Fitting an antibody to a strand arginine and its acidic neighbors

The residue that gives this site its character is an arginine, set in a strand of the target and flanked by both greasy and acidic neighbors. The target is the DUF4156 domain-containing protein from a Deltaproteobacteria bacterium, and the binder is an antibody Fv, with a heavy chain (HC) and a light chain (LC). Every structure and every outcome described here is computed by a structure prediction model; none has been tested at the bench.

Target sequence: MRRLVLFTMLACASVPAVAPDRLAAMHQAKDDEAMRTCTMLGRFVGSSTQPGEKGLTQARDEARAKVAATGATDFVYDSESVMPDVITVAANAYDCRGAEK

Starting binder, HC then LC: VH: EVKLQESGGGLVQPGGSMKLSCVASGFTFSKSWMSWVRQSPEKGLEWVAEIQGKAAGYATHYAESVKGKFIISRDDSKSRLYLQMNSLRAEDTGIYYCVLFDLKSQTFAYWGQGTSVTVSS VL: DIQLTQSPAFMAASPGEKVTITCSVSSSINRFKLHWYQQKSETSPKPWIYGASKLASGVPVRFSGSGSGTSYSLTISSMEAEDAATYYCQQTSDVHLTFGGGTKLEIK

Here is the predicted structure of the unmutated complex.
Amino acid sequence: MRRLVLFTMLACASVPAVAPDRLAAMHQAKDDEAMRTCTMLGRFVGSSTQPGEKGLTQARDEARAKVAATGATDFVYDSESVMPDVITVAANAYDCRGAEK
Amino acid sequence: EVKLQESGGGLVQPGGSMKLSCVASGFTFSKSWMSWVRQSPEKGLEWVAEIQGKAAGYATHYAESVKGKFIISRDDSKSRLYLQMNSLRAEDTGIYYCVLFDLKSQTFAYWGQGTSVTVSS
Amino acid sequence: DIQLTQSPAFMAASPGEKVTITCSVSSSINRFKLHWYQQKSETSPKPWIYGASKLASGVPVRFSGSGSGTSYSLTISSMEAEDAATYYCQQTSDVHLTFGGGTKLEIK
């Protein structure tokens, strides 16, 4: 109860609710240049205070969830920052519905 | 044509507060990504904060130097951008520009003329 | 944060001289996220070169940009008096946008 309250406050601040099938349906693109014919919807940051690969995965998952909340069809991981106390990942959301070459 | 006009600068004491405003025209404001950029002789150009458009849920990001003391906001019905500045220090002194971010080029394509902020006792 | 270091901080060039200014980036970035701005006295900065090499509208063809990874440059093939200005590089690879310290270019 008491520990869950602290964890819940951190989780509520950092993770939007997104349906699992929405997350799985998004296509990860190589870079923003590949998305030049799409509409950019937003730029988002995920973060984690956990070190190592676990922290990187958490930061990526948070960024991807924020992207999915926009209704994006595609996304790009734009940058990663690994600092002693925090890992951050930037991701860009795109709507590629109706994009043509 | 895009127009951006800042206002609200002036002299303020250390520890004080100030709110900057920018009125915009010539583009669909609700879709726009807006930022504040400041300039001083000592630090040159420094991005301060951004607020993204409606499709992004108005997501915001802040430079680390101002996180927790500045608040960027917008009123789409008035086509206005704001910057609430709190706990001001001497190093916050500078010219503050309202800027429009162009998503295609990823540059600050349009700048206002700037409003001067001086933090001094 | 990604740091941008410009060199030189100041230079002067005679009309017709080739000018090169550099921007060193603290970690490798996609070159499409590296931009240059020109600022003249008493005016706001304006986009000059974007995506490392693409000229903004109205920029004379004597300007060019190049580079990738951590090393970028702006070149003027033949200096003109109107090119006297301060030039800033900028990155948009990170959500925390940063500028270089600027290169003040004067005409001799």

Residue numbers simply count along each chain and follow no antibody numbering scheme. The arginine is target Arg43. Along its strand lie Met40, Leu41, Gly42, Phe44 and Val45, while Asp31, Asp32, Glu33 and Asp78 supply negative charge nearby. In the starting model, HC Trp33 packs against Met40, Gly42 and Arg43, and HC Gln52 packs on Gly42 and Arg43 while its side chain hydrogen-bonds to the backbone of Arg43. HC Ala56 and Ala59 rest on Phe44. From the light chain, Lys33 forms salt bridges with Asp32 and Asp78, though its own positive charge also lies close to Arg43. Phe32 packs on Glu33, and the backbone of residues 92 to 94 hydrogen-bonds to Arg43.

1. Trial 1 is the mutation HC A55N, in CDR-H2. With A55N, the binder may well bind the target far less avidly, according to the prediction, so the starting design stays in place. Ala55 makes only light contact with target Leu41 and Thr70. The model finds no reliable placement for the Asn55 version, so there are no new contacts to interpret. Asparagine is both larger and more polar than alanine, which may suit the space beside Leu41 poorly.

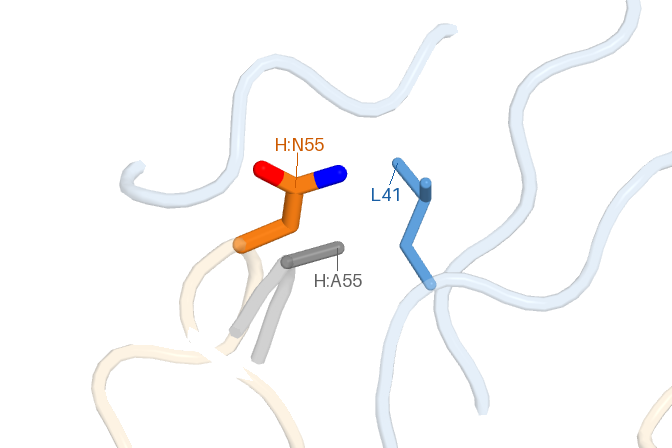
Close-up of HC A55N near target Leu41, with the old side chain in gray, the new one in orange and the target's residues in blue. The close-ups each come from a single predicted structure, whose polar contacts are dashed; the description keeps to bonds found in a majority of the models.

2. Trial 2 pairs two mutations, HC W33F in CDR-H1 and LC A56E in CDR-L2. Following W33F and A56E, this binder is predicted to bind the target more tightly, and it becomes the best design so far. Phe33 keeps the packing of Trp33 on Met40, Gly42 and Arg43 and adds Leu41. LC residue 56 has no steady contact with the target either before or after. Elsewhere, HC Glu50 gains a salt bridge with Arg43, the HC His61 side chain hydrogen-bonds to the backbone of Arg43, and HC Gln106 hydrogen-bonds to Tyr94; the backbone hydrogen bond from LC Thr92 to Arg43 is lost. The smaller aromatic ring may let the heavy chain settle better around Arg43, but the two mutations arrive together and the gain cannot be assigned to either one.

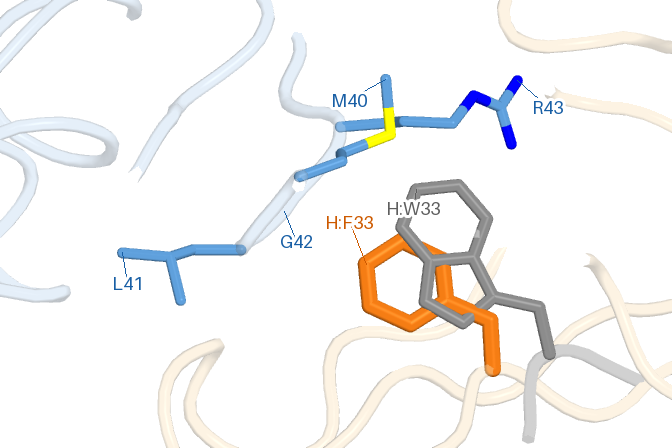
Close-up of HC W33F with target residues Met40, Leu41, Gly42 and Arg43.

3. Trial 3 returns to CDR-H2 with the mutation HC A55S. In the presence of A55S, predicted binding to the target appears essentially unaffected, and the best design so far keeps Ala55. Where Ala55 only grazes Leu41, Ala69 and Thr70, the Ser55 side chain hydrogen-bonds to the backbone of Leu41 and packs on that residue. Against this, HC Phe33 loses its packing on Met40 and HC His61 loses its hydrogen bond to the backbone of Arg43. The local gain may be offset by these losses. Serine is also only slightly larger than alanine, which may be why it is tolerated.

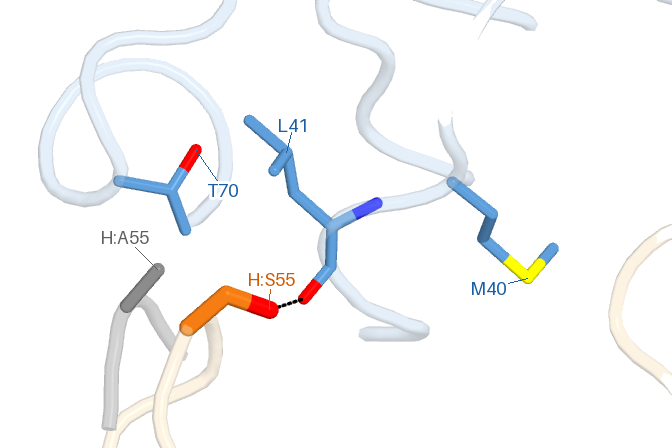
Close-up of HC A55S with target residues Met40, Leu41 and Thr70.

4. Trial 4 is the mutation LC N30R, in CDR-L1. Introduced into the best design so far, N30R produces a predicted gain in binding to the target and is carried forward. Asn30 hydrogen-bonds to target Asp31; Arg30 packs on the same aspartate and forms a salt bridge with it. LC Lys54 also picks up a salt bridge with Glu33. The likely reason is charge: a positive side chain replaces a neutral one beside an acidic stretch of the target.

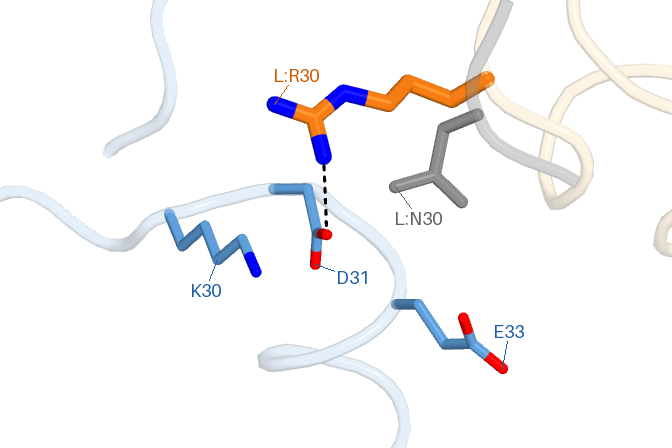
Close-up of LC N30R with target residues Lys30, Asp31 and Glu33.

5. Trial 5 is the mutation LC S93T, in CDR-L3. S93T likely favors complex formation, by the model's reckoning, and Thr93 joins the best design so far. The residue itself changes little at the interface: both Ser93 and Thr93 make only slight contact with target Asp78 and Ser79. The differences appear next door, where LC Phe32 now packs on Arg36 and the backbone of LC Asp94 hydrogen-bonds to Asp78. Threonine's extra methyl group may help to steady the loop, but the contacts of residue 93 alone do not explain the gain.

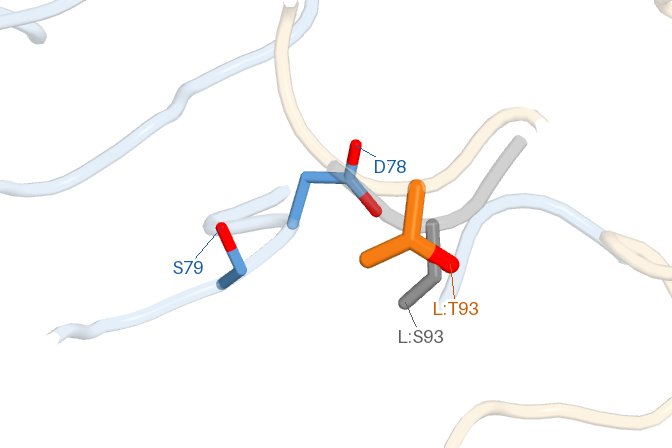
Close-up of LC S93T with target residues Asp78 and Ser79.

6. Trial 6 is the mutation LC R30K, which exchanges one positive side chain for another in CDR-L1. With R30K, the binder may well bind the target about as before, the model suggests, and Arg30 is retained. Arg30 holds a salt bridge with target Asp31, whereas Lys30 is left with only a light touch on that residue. Losing a visible salt bridge at so little predicted cost suggests that a positive charge near the acidic stretch may matter more than one exact pairing.

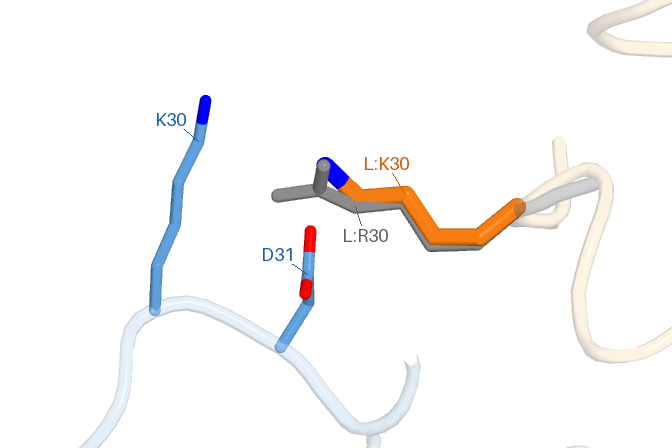
Close-up of LC R30K with target residues Lys30 and Asp31.

7. Trial 7 is the mutation HC F33Y, in CDR-H1. Following F33Y, this binder is predicted to bind the target far less tightly, so Phe33 stays. Phe33 packs on Met40, Leu41, Gly42 and Arg43. With Tyr33, the model cannot settle on a dependable arrangement of the complex, and the fate of those contacts is unknown. The two side chains differ by a single hydroxyl group, so the likely inference is that this added polar group is poorly accommodated where the phenylalanine ring packs.

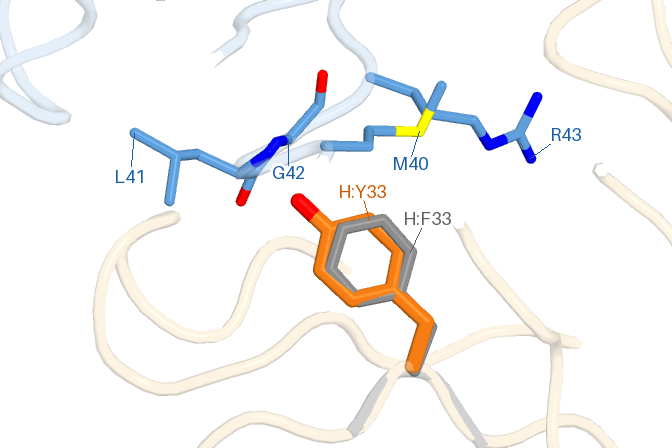
Close-up of HC F33Y, laid onto the earlier design's pose, with target residues Met40, Leu41, Gly42 and Arg43.

8. Trial 8 is the mutation LC D94N, in CDR-L3. In the presence of D94N, predicted binding to the target appears nearly unchanged, and the best design so far keeps Asp94. The backbone of residue 94 hydrogen-bonds to target Arg43 and Asp78 with either side chain. Because these bonds come from the backbone, removing the side chain's negative charge may have little to disturb.

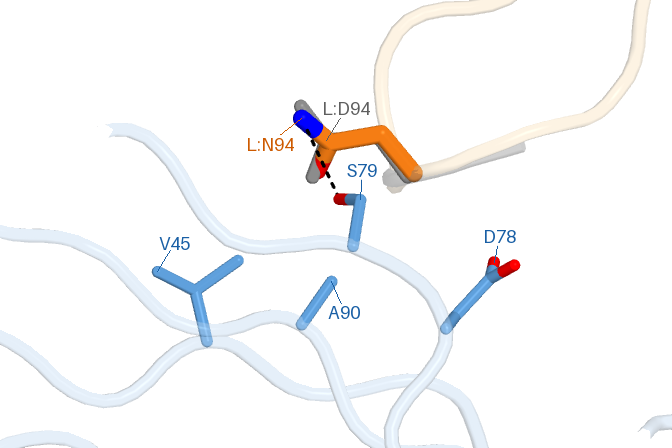
Close-up of LC D94N with target residues Val45, Asp78, Ser79 and Ala90.

9. Trial 9 is the mutation LC K54T, in CDR-L2. Introduced into the best design so far, K54T produces no clear net change in predicted binding to the target, and Lys54 stays. Although Lys54 showed a salt bridge with Glu33 when Arg30 first appeared, in the current best model it only brushes that residue. Thr54 has no steady contact with the target at all. A charge held this loosely probably contributes little, which would fit the small effect of removing it.

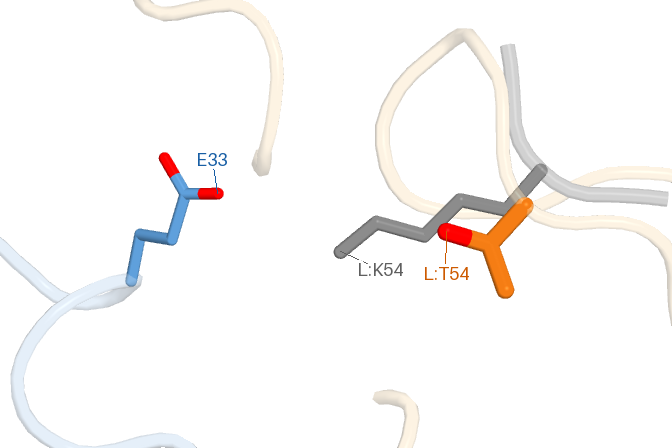
Close-up of LC K54T with target residue Glu33.

10. Trial 10 pairs HC F33I, in CDR-H1, with LC F32T, in CDR-L1. Together, F33I and F32T likely disfavor complex formation strongly, according to the prediction, and neither is kept. Phe33 packs on Met40, Leu41, Gly42 and Arg43, while Ile33 only grazes Gly42. LC Phe32 packs on Asp32, Glu33 and Arg36, while Thr32 retains just a light touch on Glu33. HC Gln106 gains a hydrogen bond to Asp32 but gives up its packing on Met40, and LC Arg30 loses its salt bridge with Asp31. The removal of two aromatic rings is a plausible cause, though this trial cannot say which loss matters more.

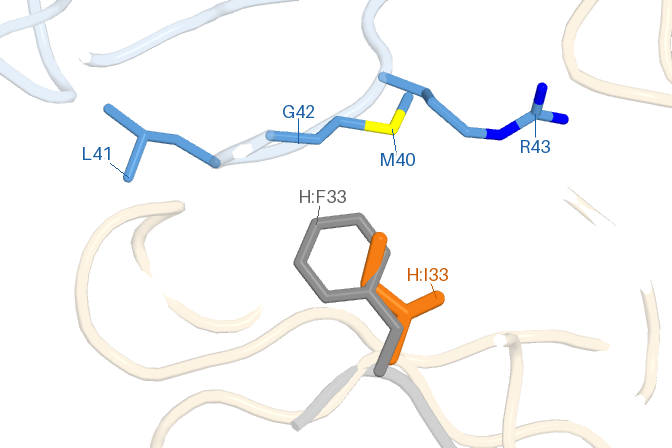
Close-up of HC F33I with target residues Met40, Leu41, Gly42 and Arg43.

11. Trial 11 is the mutation HC F101I, in CDR-H3. With F101I, the binder may well bind the target about as avidly as before, by prediction, and Phe101 remains. Phe101 lightly touches Met40; Ile101 lightly touches Arg43 instead. Around it the contacts reshuffle. HC Leu103 gains a backbone-to-backbone hydrogen bond with Met40, HC Lys104 packs on Cys38, and HC Gln106 hydrogen-bonds to Asp32, while the backbones of LC Asp94 and Val95 lose their hydrogen bonds to Arg43. These gains and losses may roughly cancel.

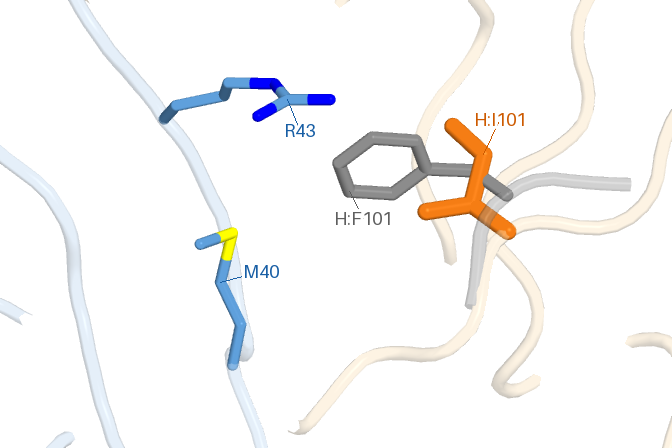
Close-up of HC F101I with target residues Met40 and Arg43.

12. Trial 12 is the mutation LC K33F, in CDR-L1. Following K33F, this binder is predicted to bind the target far less tightly, and Lys33 is kept. Lys33 packs on Asp32 and forms salt bridges with both Asp32 and Asp78. The Phe33 version gives no trustworthy complex, so no replacement contacts can be read. Phenylalanine has no charge to offer these two aspartates, which probably accounts for much of the loss.

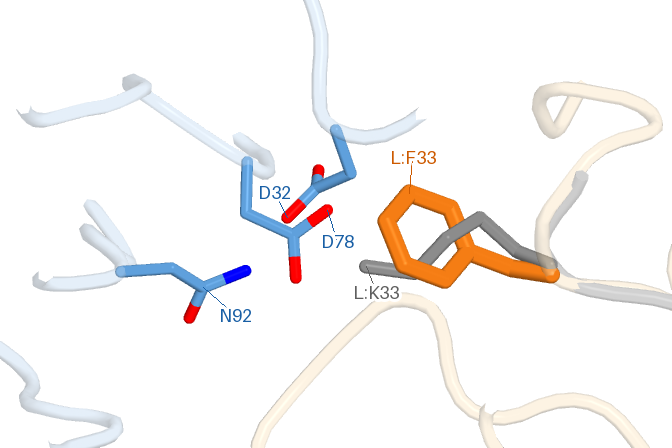
Close-up of LC K33F, laid onto the earlier design's pose, with target residues Asp32, Asp78 and Asn92.

13. Trial 13 is the mutation LC L97F, at the end of CDR-L3. In the presence of L97F, predicted binding to the target appears about the same, and Leu97 stays. Leu97 makes slight contact with Arg43, whereas the larger Phe97 packs on it. Arg43 is already contacted by several binder residues, so one more packing partner may add little.

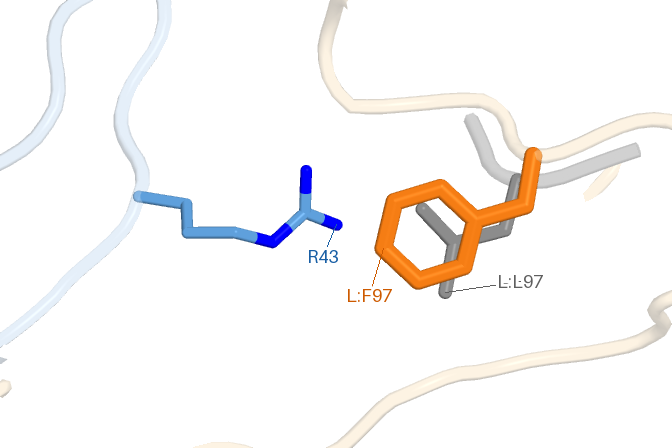
Close-up of LC L97F with target residue Arg43.

14. Trial 14 pairs HC A55E, in CDR-H2, with LC D94E, in CDR-L3. Introduced together into the best design so far, A55E and D94E produce a predicted loss in binding to the target, and both are dropped. Glu55 packs on Leu41, where Ala55 only grazes Leu41, Ala69 and Thr70. The backbone of Glu94 keeps its hydrogen bond to Arg43 but loses the one to Asp78. LC Thr93 now packs on Asp78, and LC Phe32 no longer packs on Arg36. Placing a charged side chain against greasy Leu41 may be unfavorable, but the shares of the two mutations cannot be separated.

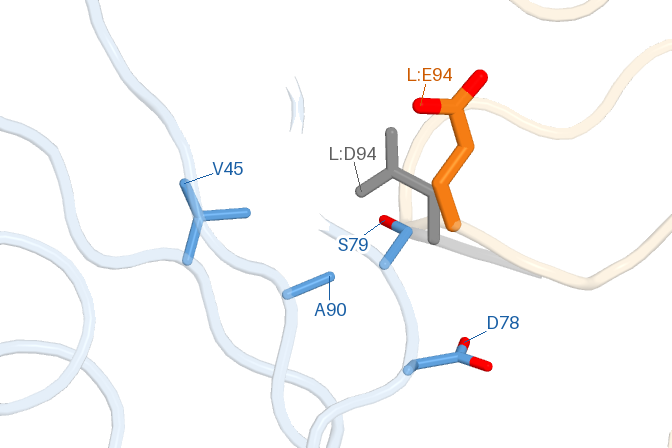
Close-up of LC D94E with target residues Val45, Asp78, Ser79 and Ala90.

15. Trial 15 is the mutation HC F33M, in CDR-H1. F33M likely disfavors complex formation, and the predicted loss is large, so Phe33 remains. Met33 packs on Arg43 alone, giving up the contacts of Phe33 with Met40, Leu41 and Gly42. Other packing goes too: HC Ala59 on Phe44, HC Gln106 on Met40, and LC Phe32 on Arg36. Methionine is hydrophobic but has no ring, which suggests that greasy character alone is not enough here.

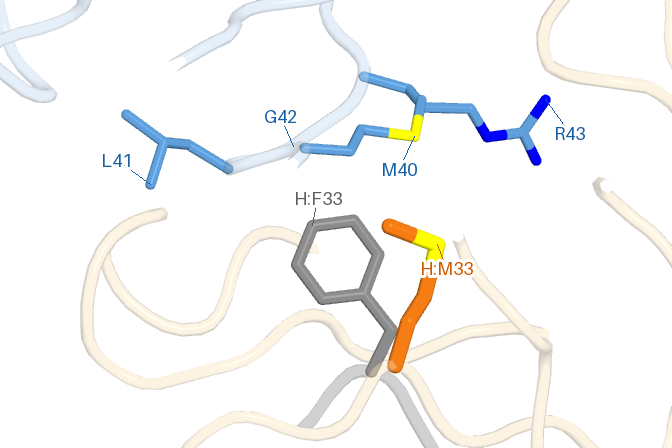
Close-up of HC F33M with target residues Met40, Leu41, Gly42 and Arg43.

The best design overall is the one reached in trial 5. It carries HC W33F with LC A56E, N30R and S93T, and it is predicted to bind far better than the starting design.

Final binder, HC then LC: VH: EVKLQESGGGLVQPGGSMKLSCVASGFTFSKSFMSWVRQSPEKGLEWVAEIQGKAAGYATHYAESVKGKFIISRDDSKSRLYLQMNSLRAEDTGIYYCVLFDLKSQTFAYWGQGTSVTVSS VL: DIQLTQSPAFMAASPGEKVTITCSVSSSIRRFKLHWYQQKSETSPKPWIYGASKLESGVPVRFSGSGSGTSYSLTISSMEAEDAATYYCQQTTDVHLTFGGGTKLEIK

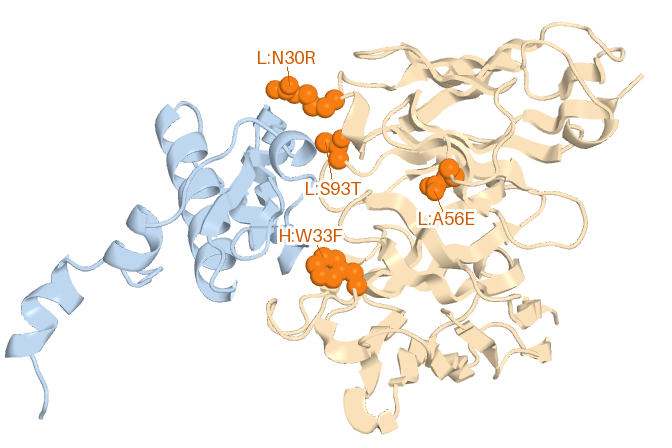
The whole final complex, with the target in pale blue, the binder in pale orange and the side chains that differ from the start shown as orange spheres.

What this target wants from a binder, as far as the predictions show, is an aromatic anchor on the strand and positive charge beside the acids. At HC position 33, they favor phenylalanine, which packs across Met40 to Arg43. Tyrosine and methionine each fare far worse there; isoleucine does too, but only alongside the loss of LC Phe32. The step from tryptophan to phenylalanine came with LC A56E, so its own benefit is not proven.

In CDR-L1, the predictions favor lysine at LC position 33, facing Asp32 and Asp78, and advise against phenylalanine. At LC position 30, a positive side chain near Asp31 is preferred to asparagine, with arginine and lysine about equal. LC Phe32 is worth keeping as a packing residue, though it was never tested alone.

HC position 55 calls for a small side chain: alanine and serine do equally well, and asparagine is best avoided. Glutamate is doubtful there, as it is at LC position 94, because the two were tried only together. At LC position 94, aspartate and asparagine are interchangeable, consistent with a role played by the backbone. Threonine is favored over serine at LC position 93, for reasons the contacts leave partly open. The single replacements tried at LC positions 54 and 97 and HC position 101 change little, so these look like poor places to seek large gains, though other residues there remain untested.